How does a protein take hold of a surface that mixes aromatic rings with long, charged side chains? The rings offer nonpolar area to bury, while the charges are costly to take out of water without a partner. That is the problem posed by this largely helical site on an RNA polymerase sigma-70 region 2 domain-containing protein from the Parcubacteria group. Our binder is a nanobody, numbered sequentially along its chain. Every structure and every change in binding here is a prediction, and none has been measured.

Here is the target: MLGKRFEKELEMIENALQDEQSKDEFKEYLKPLVEAIAEAYYKNKKARRVSKKKLIEAGWAHFDFALKKYKERAELMMERKNELFYFSTYFTWFIRQGIVEYLKSLDKK

And here is the starting nanobody: DVQLVESGGGSVQAGGSLRLSCAASGKTSSLKAMGWFRQAPGKEREGVAAGASSDGPTYYADSVKGRFTVSLDNAENTVYLQMNSLKPEDTALYYCAASSEFPLNPLSPSEYDYWGQGTQVTVSS

Computed backbone of the complex, before any changes:
Amino acid sequence: MLGKRFEKELEMIENALQDEQSKDEFKEYLKPLVEAIAEAYYKNKKARRVSKKKLIEAGWAHFDFALKKYKERAELMMERKNELFYFSTYFTWFIRQGIVEYLKSLDKK
Amino acid sequence: DVQLVESGGGSVQAGGSLRLSCAASGKTSSLKAMGWFRQAPGKEREGVAAGASSDGPTYYADSVKGRFTVSLDNAENTVYLQMNSLKPEDTALYYCAASSEFPLNPLSPSEYDYWGQGTQVTVSS
């Protein structure tokens, strides 16, 4: 049985796909996750002096793609009775991707 | 396209350790995730451990948390599985797998595009 948190996230995803206000609300729900991952990168500052604000911004770069991809994949996995992970877990891949891409762009200067 | 070759399997007594390696070759720059799966006789293939092909999160099946560690070496396109405190229940054919997309469920075999031929791990009591 899927948990109450999982059902809440699915509803928020459906709403976020339909209008910008709902999307902004879902982003606020996810904000602590993005901030936590950005903070981890900030503490390790590979070879660059970068602001935490810029890392957070980079963490959002692939949000729209992740949202649409999750919906497509979640429907297929439910049909196959596969175990679903939370969107917040899936989004973690994309947060890190955005941050790494940003850090790489600084190296090209 | 992408070829995966596992190594490091073998036989060990319960409580022992093994380290599996999986070397990826071919168009490896497109890979987003790699992982380890296993299949015991008469059972379905199940996810063991997985992670990003670059800096990223790692995921473990509950049955192996604290005992197994996955690590990836991007420079060598190699994923490792360090298996400690092995139990007879860990006996299985272990497969390396890779995906060109981030998996929605990192431990689901259906999420992975490329597979190795497997390496046998046998744990005797």
């Amino acid at each position: 049985m899927l948990g109450k948190r999982f059902e809440k996230e699915l509803e928020m995803i459906e709403n976020a796909l339909q209008d910008e206000q709902s999307k902004d609300e879902f982003k606020e729900y996810l904000k602590p996750l993005v901030e936590a991952i950005a903070e981890a990168y900030y503490k390790n500052k590979k070879a660059r002096r970068v602001s935490k604000k810029k890392l957070i911004e980079a963490g959002w770069a692939h949000f729209d793609f992740a949202l649409k991809k999750y919906k497509e994949r979640a429907e297929l996995m439910m049909e196959r009775k596969n175990e679903l992970f939370y969107f917040s877990t899936y989004f973690t891949w994309f947060i890190r991707q955005g941050i790494v891409e940003y850090l790489k762009s600084l190296d090209k200067k | 396209d992408v070829q995966l070759v596992e190594s490091g399997g073998g036989s060990v007594q319960a409580g022992g350790s093994l380290r599996l390696s999986c070397a990826a070759s071919g168009k490896t720059s497109s890979l987003k995730a790699m992982g380890w799966f296993r299949q015991a006789p008469g059972k379905e293939r199940e996810g063991v451990a997985a992670g990003a092909s670059s800096d990223g999160p790692t995921y473990y099946a509950d049955s192996v948390k604290g005992r197994f560690t996955v690590s990836l070496d991007n420079a060598e396109n190699t994923v490792y599985l360090q298996m400690n405190s092995l139990k007879p229940e860990d006996t299985a054919l272990y497969y390396c797998a890779a995906s060109s997309e981030f998996p929605l469920n990192p431990l689901s075999p259906s999420e992975y595009d490329y597979w190795g031929q497997g390496t046998q791990v046998t744990v005797s009591s």

In the starting model, the binder's CDR2 and CDR3 loops meet around the target's W93, with salt bridges to the target's K46, K69 and R73. Each round mutates the parent sequence, meaning the best nanobody so far.

We begin in CDR2. Under A52S, the interface is predicted to become neither stronger nor weaker. Serine rests against the target's W93 as alanine does, so a small hydroxyl seems tolerated. The binder's F102 gains a backbone hydrogen bond to the target's R73, without evident benefit, and the parent stays.

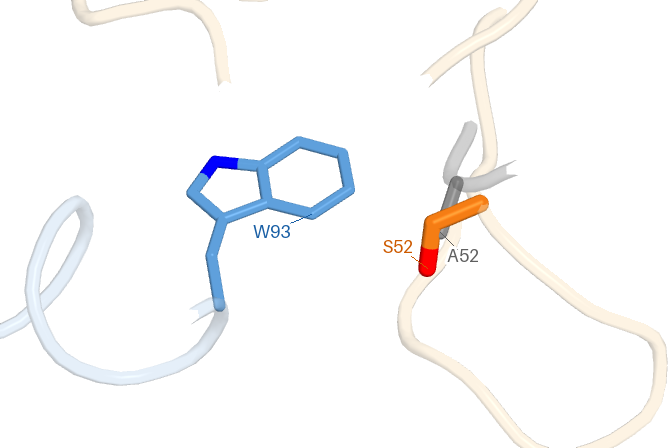
A52S beside the target's W93, with the old side chain gray, the new one orange and target residues blue. Only one of the repeated predictions is pictured each time, with dashes for its possible hydrogen bonds; the discussion ignores those that don't recur across predictions.

Next come D55E in CDR2 and L104S in CDR3, and this variant's affinity is estimated to be lower than the parent's. The aspartate pairs with the target's K46, and the leucine nestles among its Y70, R73, M77 and Y90. Serine would leave that pocket underfilled, a plausible cost, but the variant has no reliable placement and either mutation could be responsible.

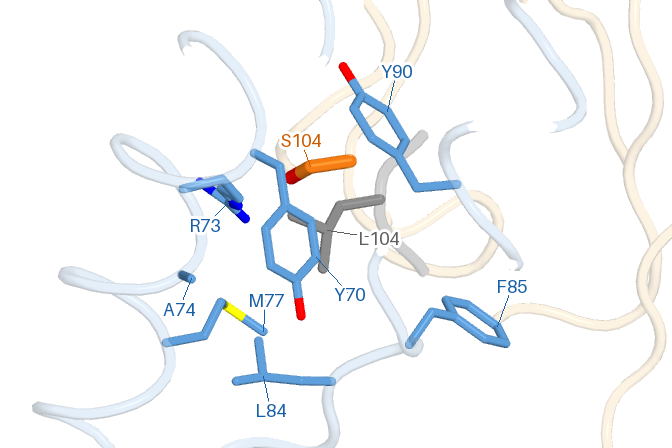
L104S among the target's Y70, R73, M77 and Y90.

With F102M and P103V in CDR3, the predicted grip loosens. The parent's F102 lies against the target's W93, F94 and Q97, while its P103 touches W93 and hydrogen-bonds to it through the backbone. The new contacts are uncertain, but giving up both a flat ring and proline's rigidity may unsettle the loop.

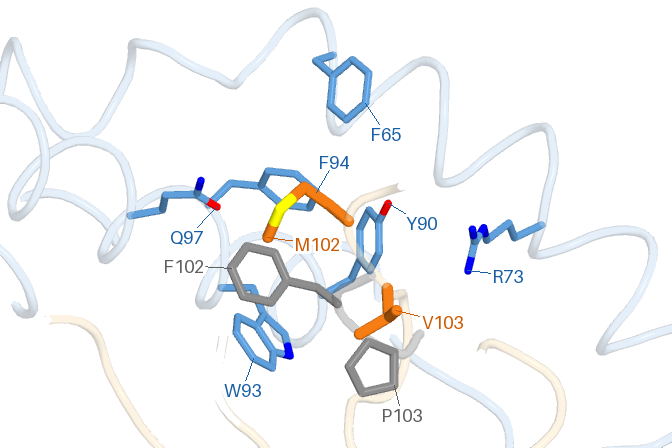
F102M and P103V near the target's W93, F94 and Q97.

Making D55S and Y59S in CDR2 leaves the modelled complex about as stable as before. Position 55 trades its salt bridge with the target's K46 for a hydrogen bond to Y41, and position 59 lets go of the target's W93. Neither original contact appears essential, though the mutations could offset each other. We keep the parent.

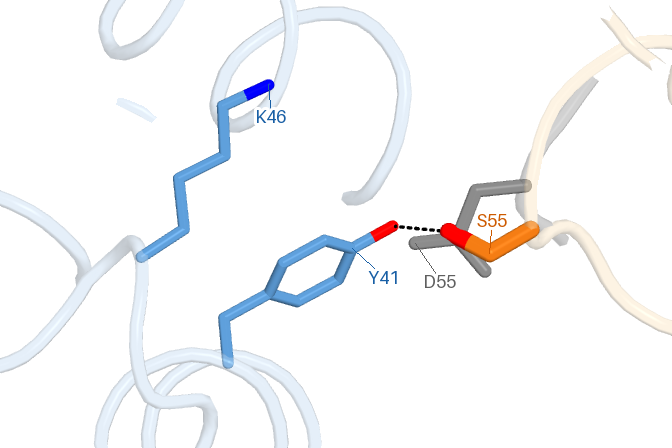
D55S with the target's Y41 and K46.

Under A52F, the interface is expected to weaken. No dependable pose emerges, but since alanine already touches the target's W93 and serine is accepted, a phenyl ring probably needs more room than there is.

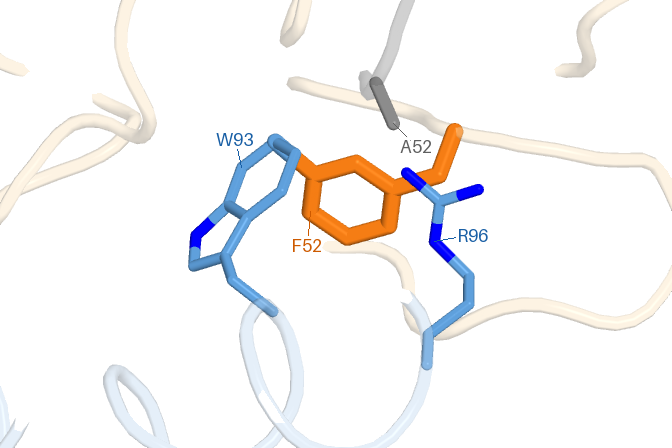
A52F near the target's W93 and R96.

For P106T in CDR3, estimated affinity is close to that of the parent sequence, which we retain. Proline contacts the target's F85 and W93, whereas threonine only grazes W93. Those proline contacts apparently matter little.

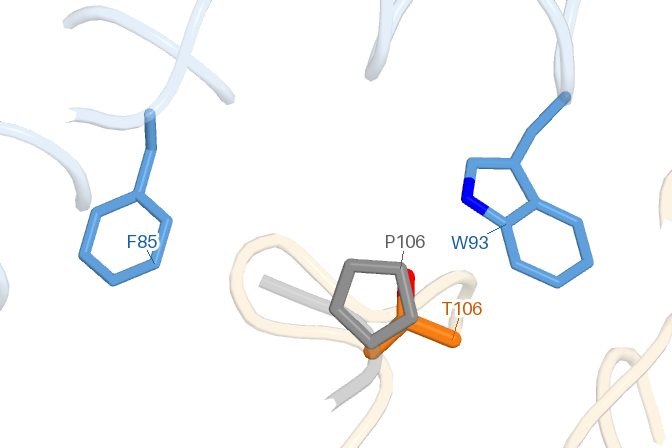
P106T with the target's F85 and W93.

At the same position, P106F slackens the computed grip. Where proline fits against the target's F85 and W93, the phenylalanine cannot be placed with confidence. Given that threonine is tolerated, bulk is the likelier trouble, even with aromatic partners nearby.

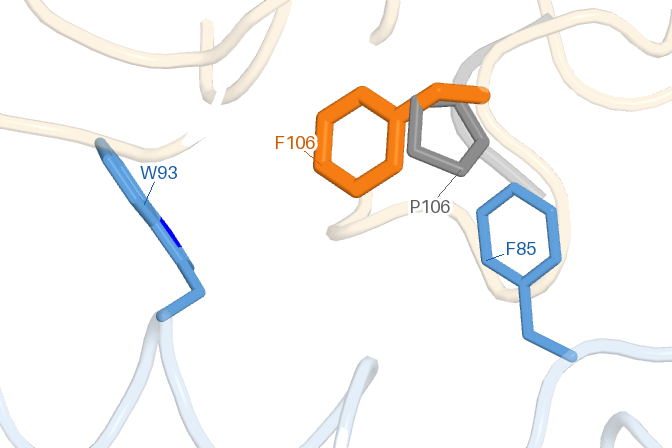
P106F with the target's F85 and W93.

Combining A52S with F102P is predicted to destabilize the complex, and the binding geometry becomes uncertain. A52S alone is neutral, so suspicion falls on F102P. Proline would struggle to cover the target's W93, F94 and Q97 as phenylalanine does, and it also constrains the backbone.

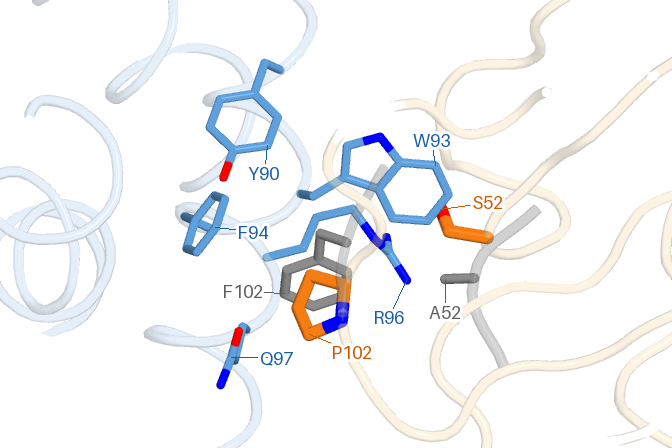
F102P and A52S around the target's W93, F94, R96 and Q97.

Under P57R and Y59N in CDR2, the modelled interface becomes weaker. The proline normally meets the target's T92, W93 and R96, and the tyrosine meets W93. Arginine might be repelled by R96, but with two mutations and no trustworthy pose, that remains a guess.

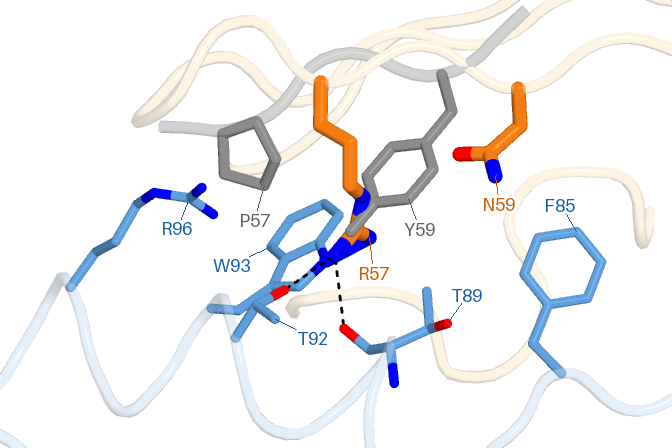
P57R and Y59N near the target's T92, W93 and R96.

Now take A33V in CDR1 with S53T in CDR2. Estimated affinity rises above the parent's. Alanine only brushes the target's W93, while valine settles against it, and the binder's L104 adds contact with the target's A74. Position 53 makes no lasting contact either way. Better nonpolar filling is an appealing explanation, although neither mutation is tested alone. Both enter the parent sequence.

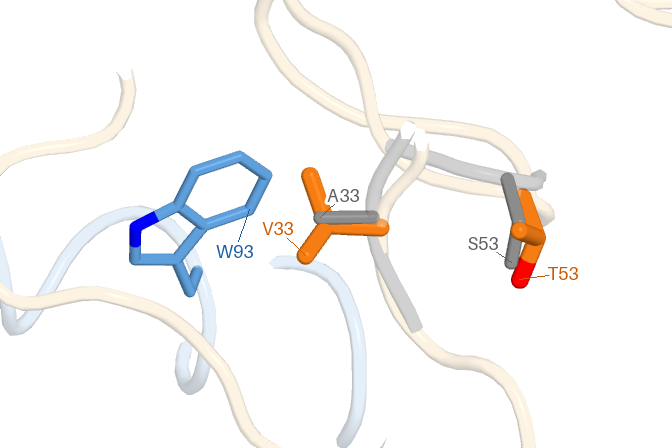
A33V and S53T with the target's W93.

With F102W and P103Y, the predicted grip loosens sharply. Two larger aromatics replace residues already fitted against the target's W93. Crowding or a distorted loop could be responsible, but the model offers no convincing arrangement to inspect.

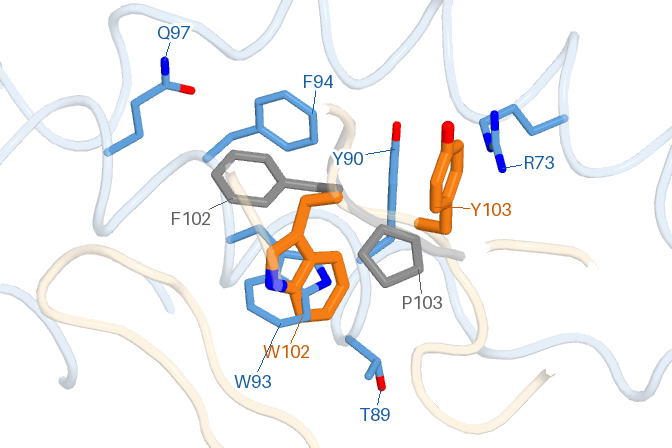
F102W and P103Y, laid onto the earlier design's pose, near the target's W93, F94 and Q97.

On its own, F102N destabilizes the computed complex, which isolates the importance of this position. The new pose is unresolved, but a small polar amide is presumably a poor substitute for a ring lying against the target's W93, F94 and Q97.

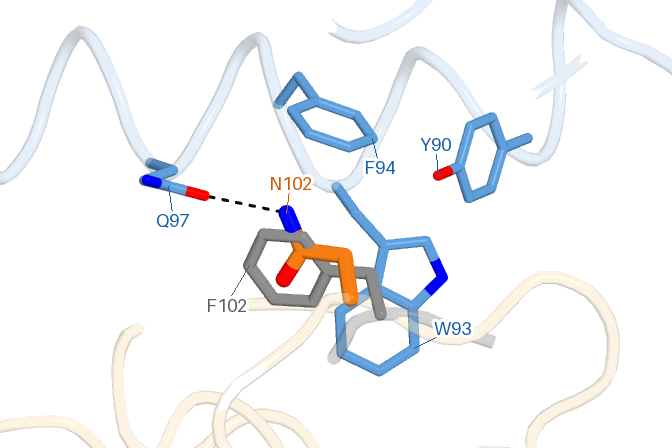
F102N near the target's W93, F94 and Q97.

Under G56L in CDR2 together with F102M, the interface is expected to become much weaker, and no clear pose survives. Glycine just skims the target's R96, and leucine could crowd it or strain the loop. Methionine again removes the ring beside the target's W93. We cannot divide the blame.

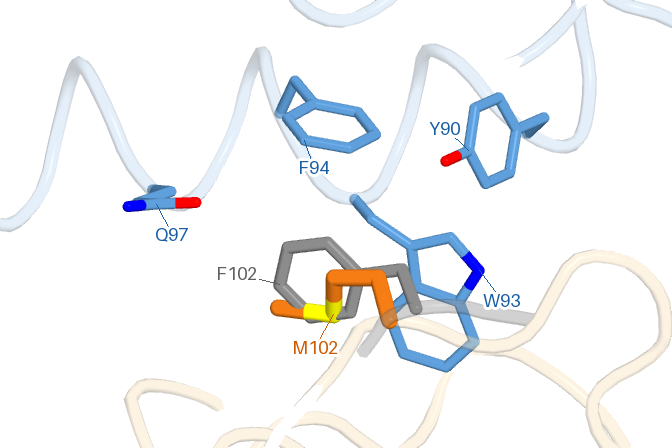
F102M near the target's W93, F94 and Q97.

For E101Q with N105R in CDR3, affinity is estimated to stay near the parent's. Glutamine gives up the salt bridges to the target's K69 and R73. Arginine leaves the target's F85 to form a salt bridge with E83 and hydrogen bonds to the backbone of M77 and E83. Elsewhere, the binder's Y59 reaches the target's F85, while V33 slips off W93. Gains and losses may cancel, and the parent stays.

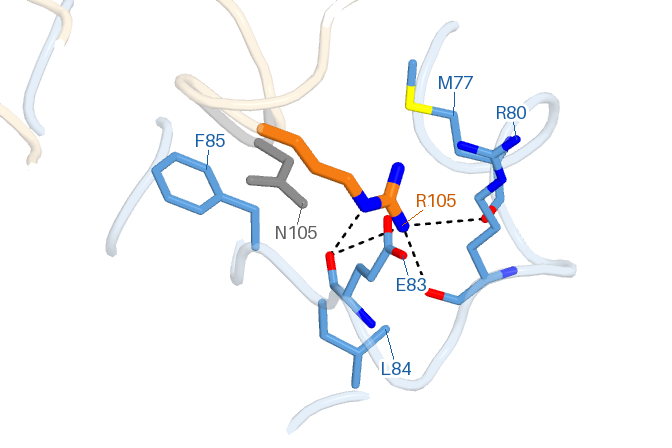
N105R with the target's M77, E83 and F85.

With S108L in CDR3, the modelled grip tightens. Serine has no persistent partner, but leucine reaches the target's N82. The binder's L104 also gains a backbone-to-backbone hydrogen bond with the target's F85, and Y59 meets that same residue, although P57 loses the target's R96. The longer side chain may help seat CDR3 along this target loop. We carry it forward.

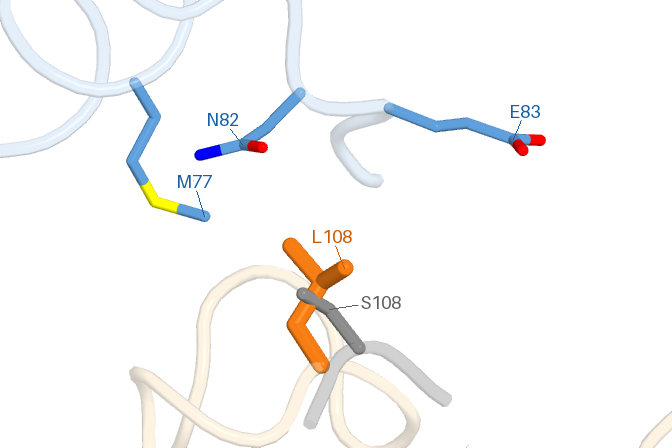
S108L with the target's M77, N82 and E83.

Pairing P57L with P103E greatly destabilizes the predicted complex. Both prolines touch the target's W93 in the parent, and the variant finds no credible pose. Lost rigidity, or a charge against the tryptophan's ring, could account for it.

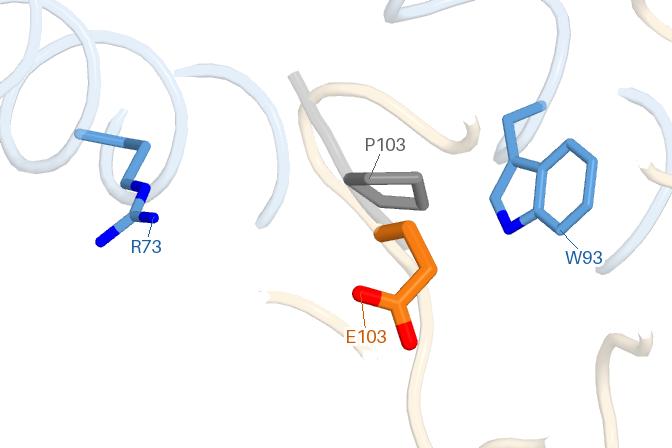
P103E near the target's R73 and W93.

Under D113N in CDR3, the interface is predicted to become stronger, and the mutation is kept. It removes a negative charge, yet neither residue holds steady contact with the target, and the binder's P106 actually loses the target's W93. The contacts do not explain this gain.

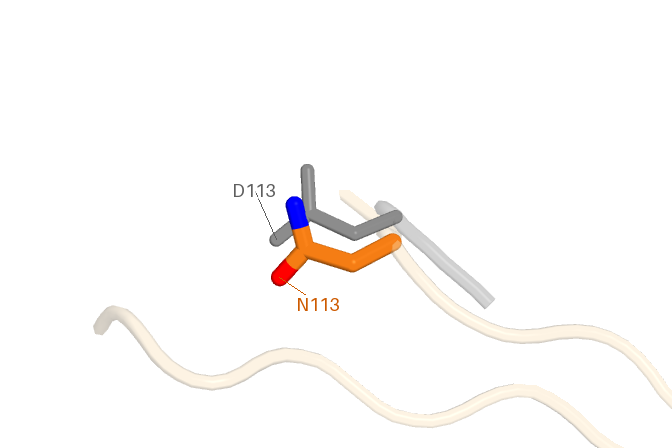
D113N, with no target residue close enough to be drawn.

The best design therefore carries A33V, S53T, S108L and D113N. It is predicted to bind far better than the starting nanobody, with moderate confidence in the modelled interface.

Here is its sequence: DVQLVESGGGSVQAGGSLRLSCAASGKTSSLKVMGWFRQAPGKEREGVAAGATSDGPTYYADSVKGRFTVSLDNAENTVYLQMNSLKPEDTALYYCAASSEFPLNPLLPSEYNYWGQGTQVTVSS

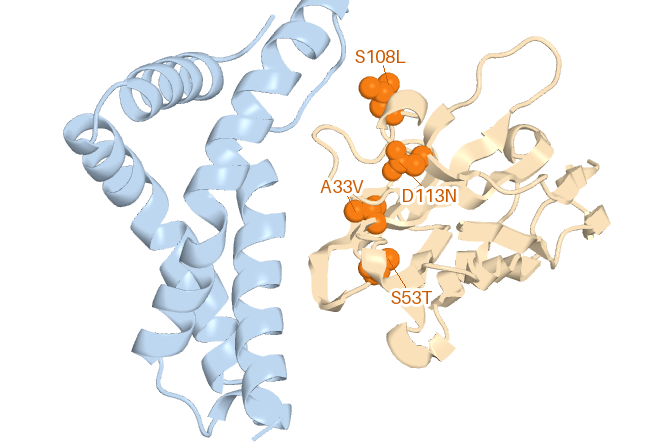
The final complex, with the target pale blue, the binder pale orange and side chains that differ from the start as orange spheres.

So what does this target want? The predictions favor close, largely nonpolar packing around its W93, supplied by the binder's V33, A52, P57, Y59, F102 and P103. Phenylalanine at 102 is the best supported choice, since every variant replacing it fares worse. Leucine at 104 fills the pocket by the target's Y70, M77 and Y90, and leucine at 108 extends the interface to its N82. Prolines 57 and 103 and leucine 104 look worth keeping, though they are only ever changed alongside other mutations.

The polar rim seems more forgiving. The binder's E101 and E111 pair with the target's K69 and R73, but the charges at 55 and 101 can each go, in paired mutations, at little predicted cost. Asparagine is favored over aspartate at 113 for reasons unknown. Above all, the models argue for keeping positions 52 and 106 compact, avoiding bulky rings there, and leaving the phenylalanine beside the target's W93 in place.